# Nanobody design against an HNH endonuclease

The target was an HNH endonuclease from Phyllobacteriaceae.

Target sequence: MPETYAPKRRDYPLSNLNDGRRLVRIQCRYCKRLHNYFPDDLIQIFGDVDVDSLAHRMKCENGKDHGTLNVEAFSPTGREAVGLRIRRLIAIKINRVPIWRE

Starting nanobody, numbered sequentially along the chain: QVQLQESGGGLVEAGGSLRLSCLGSGLTDSFKAVGWFRQAPGKEREFVASIILRNGLTNYADSVKGRFTISRDNAKNTVYLQMSSLKPEDTAVYYCAGYRYNGDLVWGQGTQVTVSS

Predicted complex (target, then binder):
């Protein structure tokens, strides 16, 4: 009897975080490297995807073999919000890769 | 080199209002967030309010919630603190502080706010 199993999916796109002015925190489970992001910067890179899908779309910059990243939406609060380091998208480089056939 | 300049301080009666301004050349491009802090004589500098410039997220100290509003005008490179229902205990030198994306903190020179009974 085949089991019907739908992977956990959140219908929670990145654009929804803007309503509460929430940010995305992404941390490597292995080396603990952590970055905070504006949702709109991530949308420029990946489109308006579900927040949790970032765990498999991104890899740790210290090593691709570090496994699945920890992804969290959060609201910075109080005094901590002013000191929070947030990554800033500067540019996206686009490479064109031709595909040929005869 | 002065990066941030506060203005708008002065003497005001209890119950009155003031608007402070924090201006910096390139403020919106240079800073992730701006905060307002205050220091009364003999006391430590305390947090008042903050705003993340890109998304407008605000935070307030409990002592000022509902009375103070922080706002920004990104086109003018200015952050404002609208202070209403002022009390004598709000008397202090008010400082704006700019938080750069790299973690550096820049302070303004300060502006005196005095609230009389």
């Amino acid at each position: 009897m085949p089991e019907t199993y739908a992977p956990k999916r959140r219908d929670y796109p990145l654009s929804n975080l803007n309503d509460g002015r929430r940010l995305v925190r992404i941390q490597c489970r292995y080396c603990k490297r952590l970055h905070n992001y504006f949702p709109d910067d991530l949308i420029q890179i990946f489109g308006d995807v579900d927040v949790d899908s970032l765990a498999h779309r991104m890899k740790c910059e210290n090593g691709k073999d570090h496994g699945t990243l920890n992804v969290e939406a959060f609201s910075p609060t109080g005094r901590e919000a002013v000191g929070l380091r947030i990554r800033r998208l500067i540019a996206i480089k686009i490479n064109r890769v031709p595909i040929w056939r005869e | 080199q002065v990066q941030l300049q506060e203005s708008g301080g002065g003497l005001v009666e209890a119950g009155g209002s003031l608007r402070l301004s924090c201006l910096g050349s390139g403020l919106t491009d240079s800073f992730k967030a701006v905060g307002w802090f205050r220091q009364a004589p003999g006391k430590e500098r305390e947090f008042v309010a903050s705003i993340i410039l890109r998304n407008g997220l605000t935070n307030y100290a409990d002592s000022v919630k509902g009375r103070f509003t922080i706002s920004r005008d990104n086109a003018k490179n200015t952050v404002y603190l609208q202070m209403s229902s002022l009390k004598p205990e709000d008397t202090a030198v008010y400082y704006c502080a700019g938080y750069r994306y790299n973690g550096d903190l820049v302070w303004g020179q300060g502006t005196q706010v005095t609230v009389s009974s």

All structures and binding outcomes here were predicted by computation, not measured.

## CDR2 and the flank of CDR3

For the L57->V + N59->W mutant, predicted affinity fell relative to the baseline, the best design so far. In CDR2, L57 had rested on target R21 and P76, while N59 lay against target T77 and G78 and hydrogen-bonded to the G78 backbone. Valine has less reach and tryptophan is much bulkier than asparagine, so either could have spoiled the fit. The mutant had no reliable pose.

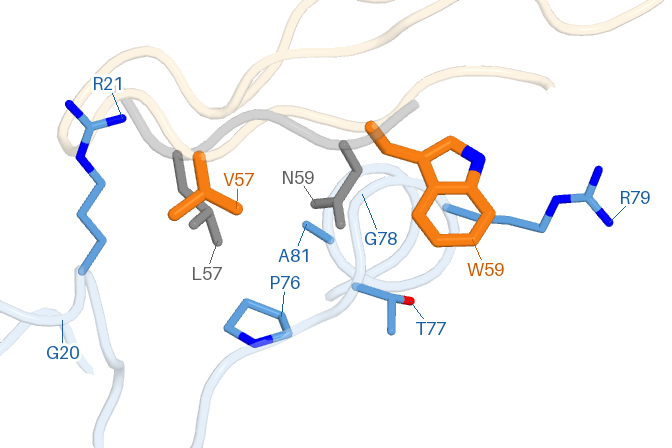
L57->V + N59->W near target R21, P76, T77 and G78, with old side chains gray, new ones orange and target residues blue. Only one of the repeated predictions is pictured each time, with dashes for its possible hydrogen bonds; the discussion ignores those that don't recur across predictions.

With N102->Q, the modelled association seemed to deteriorate. This CDR3 residue had made a backbone hydrogen bond with target R85. Glutamine keeps the amide and adds only a methylene, so the old contact did not explain why the mutant could not be confidently placed.

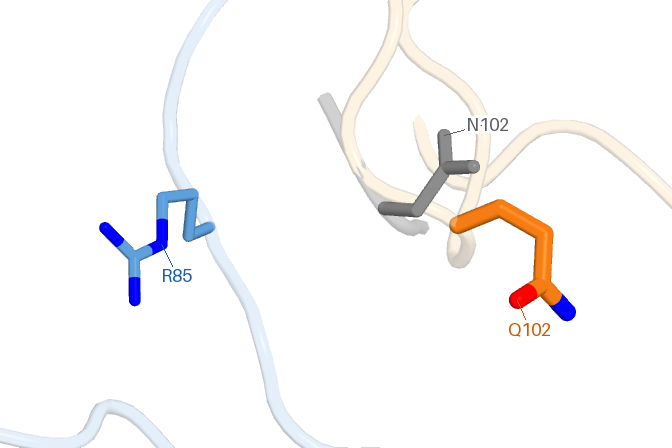
N102->Q beside target R85.

The predicted effect of I52->M + L105->P was favorable for binding. In CDR2, I52 had packed against target F38, and the longer, flexible methionine reached target I86 as well, although binder S50 lost contact with target V82. CDR3 position 105 made no lasting contact as either residue. The pair became the baseline, with their separate contributions unknown.

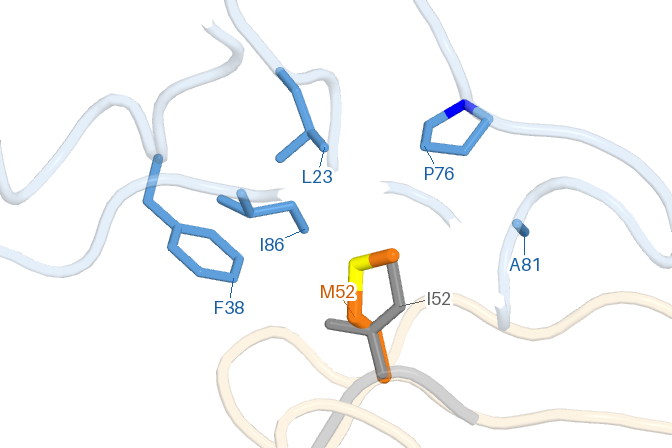
I52->M near target F38, P76 and I86.

Relative to that baseline, M52->I + G56->N made the predicted interaction stronger. The restored isoleucine kept target F38 and gave up I86. Also in CDR2, G56 had made a backbone hydrogen bond with target R21, which N56 only brushed. Elsewhere, binder A33 and S50 settled against target V82, and binder Y99 against G83, so the gain may have come from better overall seating. The baseline now differed from the start by G56->N + L105->P.

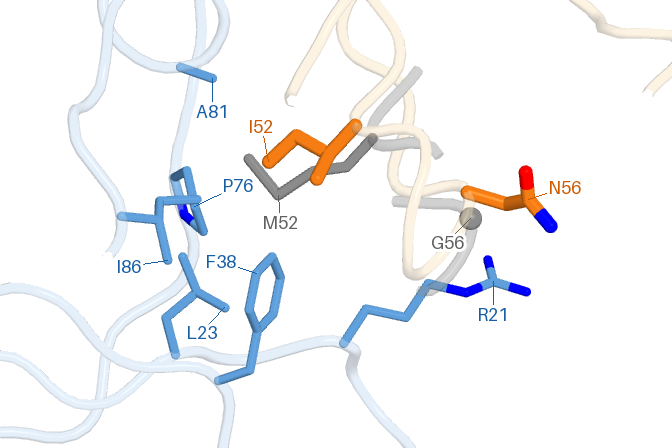
M52->I + G56->N near target R21, L23, F38 and I86.

With S50->K + R54->P, the binder likely ranked far below the baseline in predicted binding, and no dependable pose emerged. In CDR2, the small S50 had sat against target V82, while R54 lay on target F38 and formed a salt bridge with D41. Proline cannot pair with that acid and restricts the backbone, and lysine may have been too long and too charged to sit beside a valine.

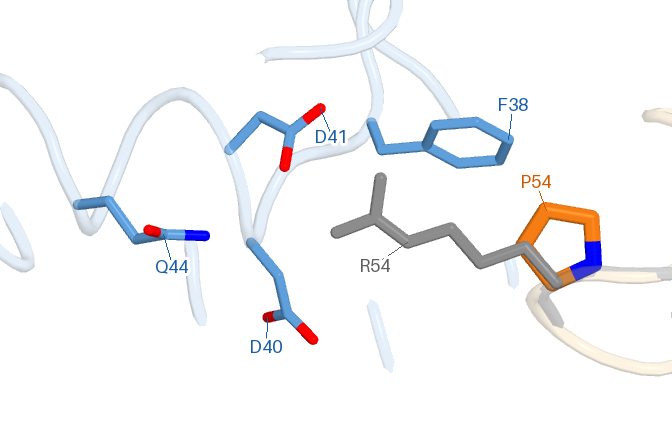
R54->P on the baseline's pose, near target F38 and D41.

## Around the target's V82 loop

For G35->R + Y99->R, computed affinity dropped sharply. G35 in CDR1 had grazed target V82, and Y99 in CDR3 had covered target V82 and G83. No convincing complex formed, possibly because long, positive side chains were poorly suited to a nonpolar spot in an arginine-rich loop.

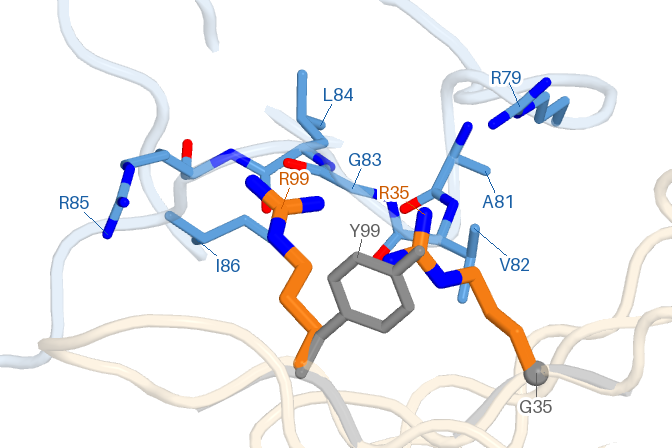
G35->R + Y99->R on the baseline's pose, near target V82, G83 and R85.

With K32->L + L57->I, the predicted association seemed to deteriorate severely, leaving the pose uncertain. K32 in CDR1 had hydrogen-bonded to the backbone of target V82 and L84 while packing against L84 and I86. Leucine offers a nonpolar surface but no side-chain donor for those bonds. Isoleucine at 57 branches closer to the backbone than leucine and may also have fitted target R21 and P76 less well.

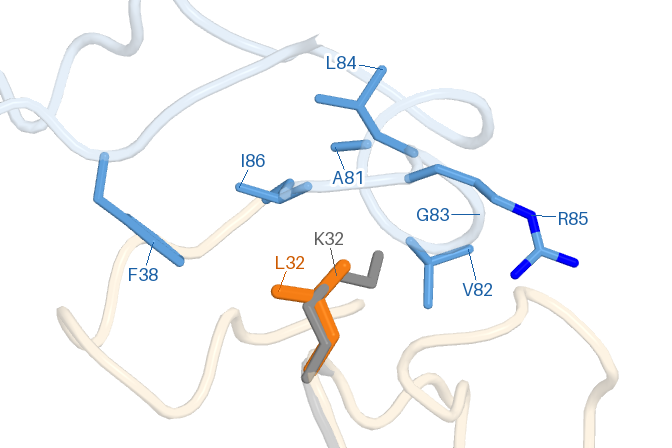
K32->L on the baseline's pose, near target V82, L84 and I86.

On its own, K32->A was predicted to be highly unfavorable for binding. Alanine removed both the amino group that bonded to the target's V82 and L84 backbone and the carbon chain that lay along L84 and I86. This isolated the lysine's importance and suggested that its loss could also have accounted for the leucine mutant's result.

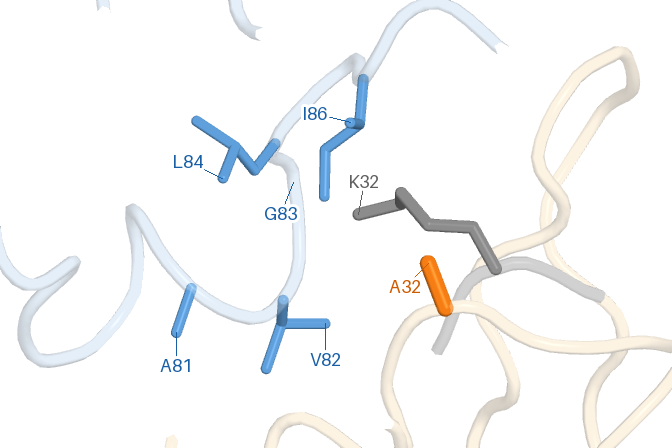
K32->A near target V82, L84 and I86.

Relative to the baseline, L57->Y + G103->W made the modelled interaction much weaker. Binder L57 had fitted against target R21 and P76, and G103 in CDR3 had only skimmed target R85. No reliable pose was found. Either ring could have crowded the interface, and replacing glycine may also have cost CDR3 a backbone shape it needed.

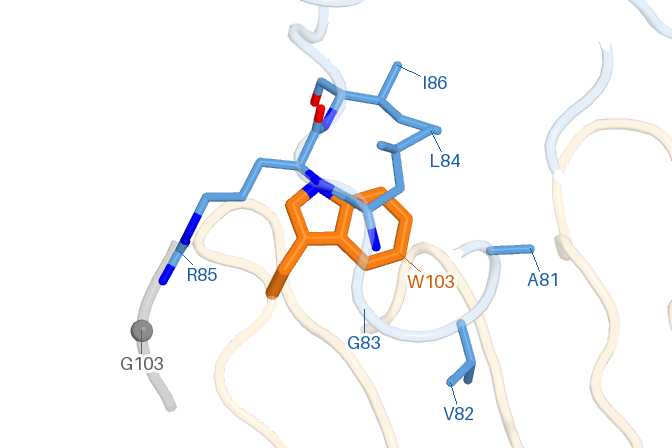
G103->W on the baseline's pose, near target G83, L84 and R85.

With L57->G + Y101->K, the binder likely ranked far beneath the baseline in computed binding, with its placement unresolved. Glycine left no side chain to meet target R21 and P76. Y101 in CDR3 had packed against target F38, I86 and R88, with a backbone hydrogen bond to R85. Lysine exchanged that broad ring for a positive charge near target arginines, plausibly a further penalty.

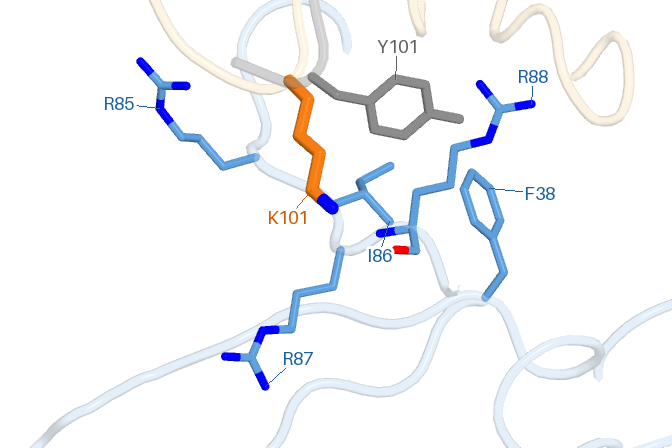
Y101->K on the baseline's pose, near target F38, I86 and R88.

For Y99->W + G103->Y, predicted affinity fell steeply, and the model could not settle on a pose. Binder Y99 had lain over target V82 and G83, with binder G103 at the edge of target R85. Both mutations added bulk along this loop, so crowding was a possible cause, though neither could be singled out.

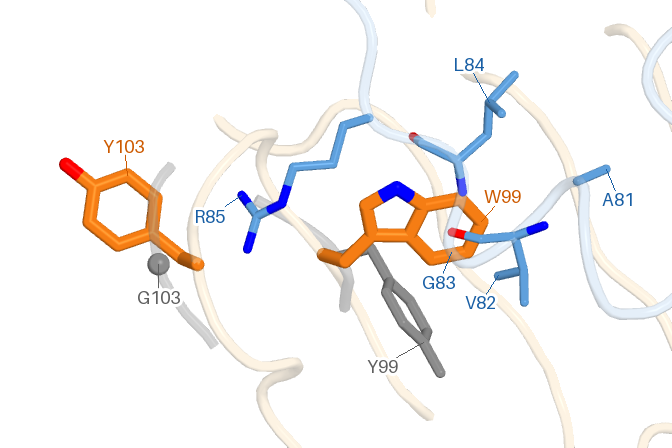
Y99->W + G103->Y on the baseline's pose, near target V82, G83 and R85.

## CDR3 and the neighboring loops

With R100->D, the modelled association seemed to improve. Neither residue at this CDR3 position touched the target consistently. However, binder Y101 gained a backbone-to-backbone hydrogen bond with target I86, and binder D29 a backbone hydrogen bond with target R88. Binder S50 left target V82, and binder Y99 left G83. The charge reversal may have eased repulsion from the target's arginines or shifted CDR3. It joined the baseline.

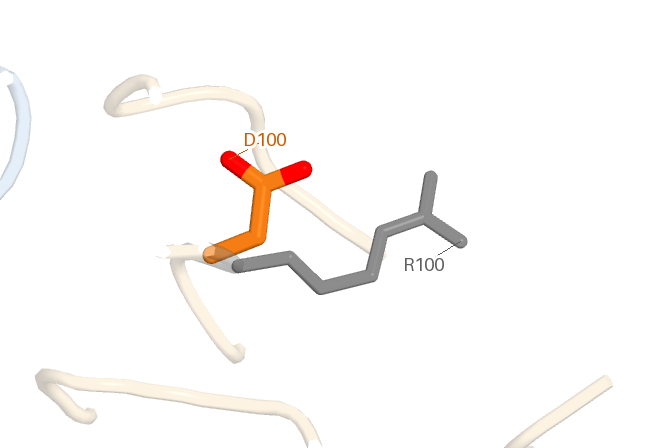
R100->D, with no target residue close enough to be drawn.

The computed effect of L57->R + Y99->L was strongly unfavorable for binding. Binder L57 had met target R21 and P76, where arginine would put like charges together. Binder Y99 had rested on target V82, which leucine might cover less well than a flat ring. With no trustworthy pose, both explanations stayed tentative.

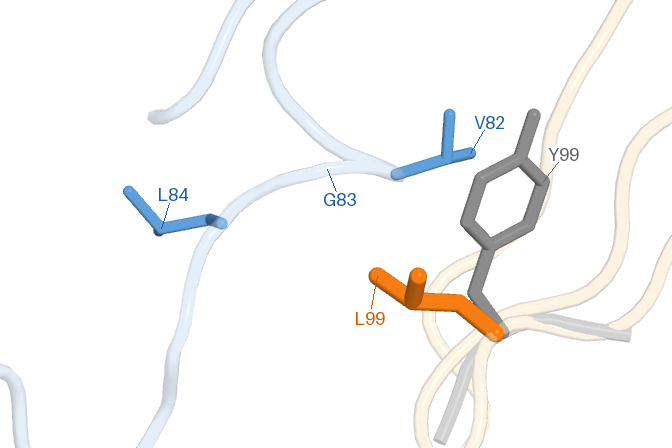
Y99->L on the baseline's pose, near target V82, G83 and L84.

Relative to the baseline, K32->A + L57->D made the predicted interaction far weaker, with no clear binding mode. Binder K32's bonds to the target's V82 and L84 backbone were again removed, along with its packing on I86. Aspartate at 57 might in principle pair with target R21, but it did not rescue the mutant. Since K32->A alone had been very damaging, little could be concluded about the aspartate.

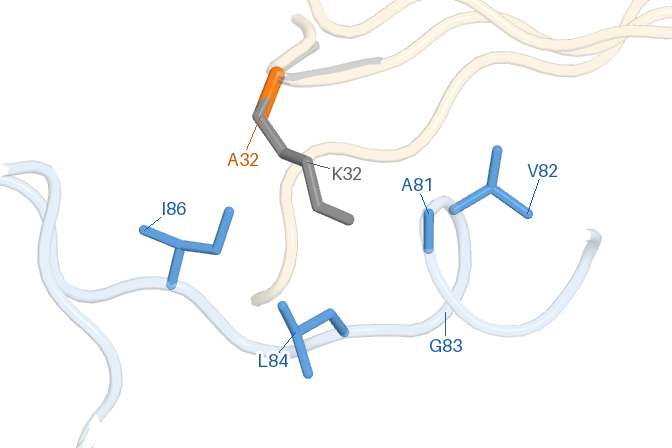
K32->A on the baseline's pose, near target V82, L84 and I86.

## The patch around target F38

With R54->N, the binder likely ranked far below the baseline in predicted binding and lacked a credible pose. Binder R54 had stretched across target F38 and paired with D41. Asparagine is shorter and neutral, so this single mutation suggested that reach, positive charge or both mattered here, consistent with the earlier proline mutant.

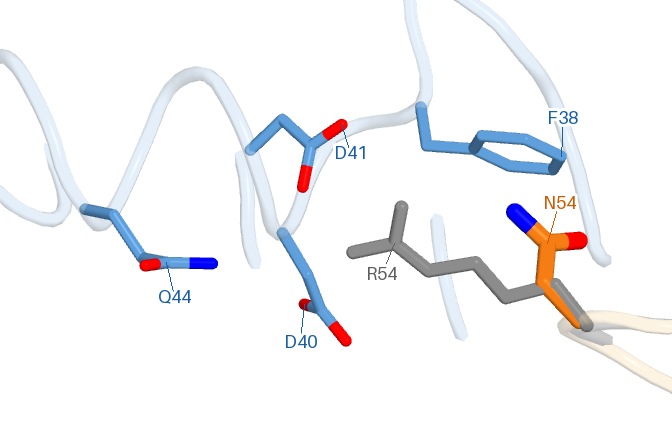
R54->N on the baseline's pose, near target F38, D40 and D41.

For I52->V + Y101->K, modelled affinity fell heavily, and the pose was uncertain. Binder I52 had packed against target F38 and P76, and valine is a carbon smaller. Binder Y101 had contacted target F38, I86 and R88, with its backbone bonded to that of I86. Both mutations probably thinned the packing around F38. Y101->K had now appeared in two much weaker predictions, but never alone.

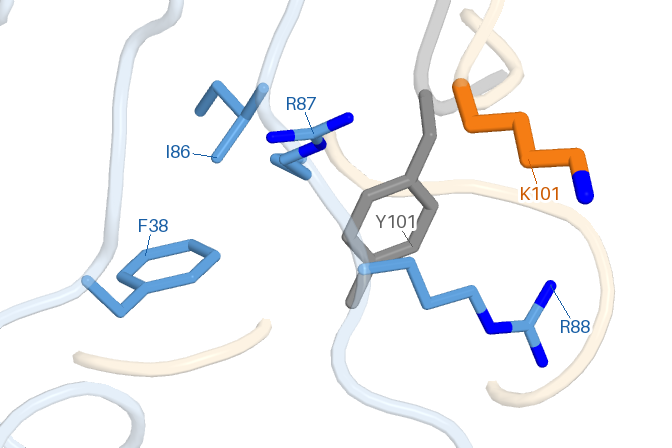
Y101->K on the baseline's pose, near target F38, I86 and R88.

With N55->L + Y99->F, the predicted association seemed to improve. In CDR2, N55 had only brushed target R21, L23 and F38, whereas leucine packed against them, a plausible match for L23, the F38 ring and the carbon chain of R21. Binder F99 stayed on target V82 without tyrosine's hydroxyl, while framework F47 lost contact with target G78. The new packing pointed to leucine as the source of the gain, but the mutations were not separated. Both were kept.

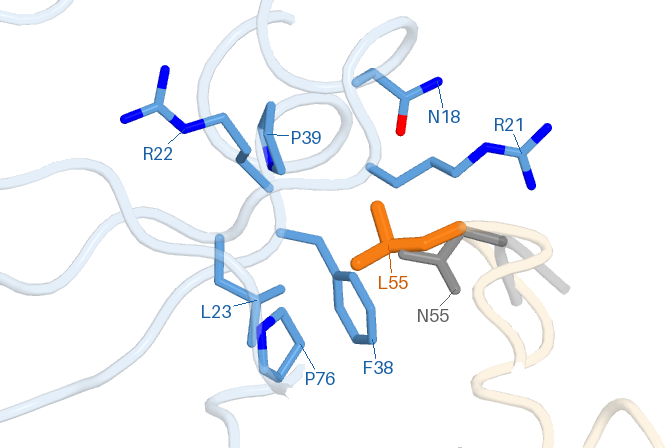
N55->L near target R21, L23 and F38.

## What the target wants from a binder

The best design carried N55->L + G56->N + Y99->F + R100->D + L105->P. It had a confidently modelled interface and was predicted to bind far better than the starting nanobody.

Final sequence: QVQLQESGGGLVEAGGSLRLSCLGSGLTDSFKAVGWFRQAPGKEREFVASIILRLNLTNYADSVKGRFTISRDNAKNTVYLQMSSLKPEDTAVYYCAGFDYNGDPVWGQGTQVTVSS

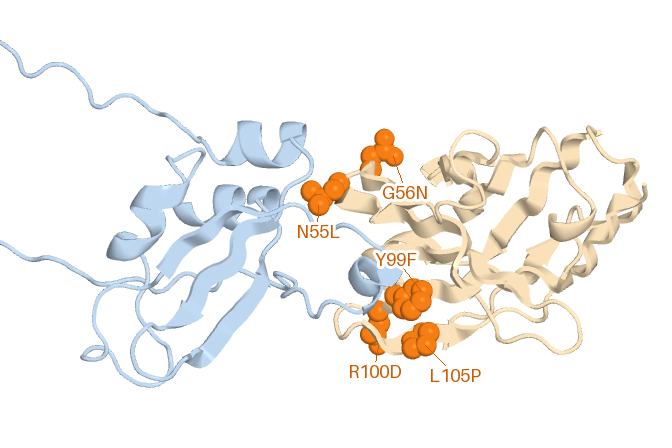
The final complex, with the target pale blue, the binder pale orange and side chains that differ from the start as orange spheres.

The predictions favored keeping binder K32, which bonded to the target's V82 and L84 backbone, and binder R54, which spanned target F38 and D41. Single mutations supported both, and also favored asparagine over glutamine at binder position 102 and aspartate over arginine at 100.

Around these, the predictions favored nonpolar packing: binder I52, L55 and L57 over the target surface formed by R21, L23, F38 and P76, a phenylalanine or tyrosine at 99 on target V82, and binder Y101 against target F38 and R88. Binder N59 added hydrogen bonds to the target's P76 and G78 backbone. This evidence was less direct, since these positions were only changed in pairs, but every mutant that replaced L57 was predicted to bind more weakly.

The predictions argued against shortening binder K32 or R54 and, more tentatively, against large side chains at binder G35, S50 or G103 and new positive charge facing the target's arginine-rich loops.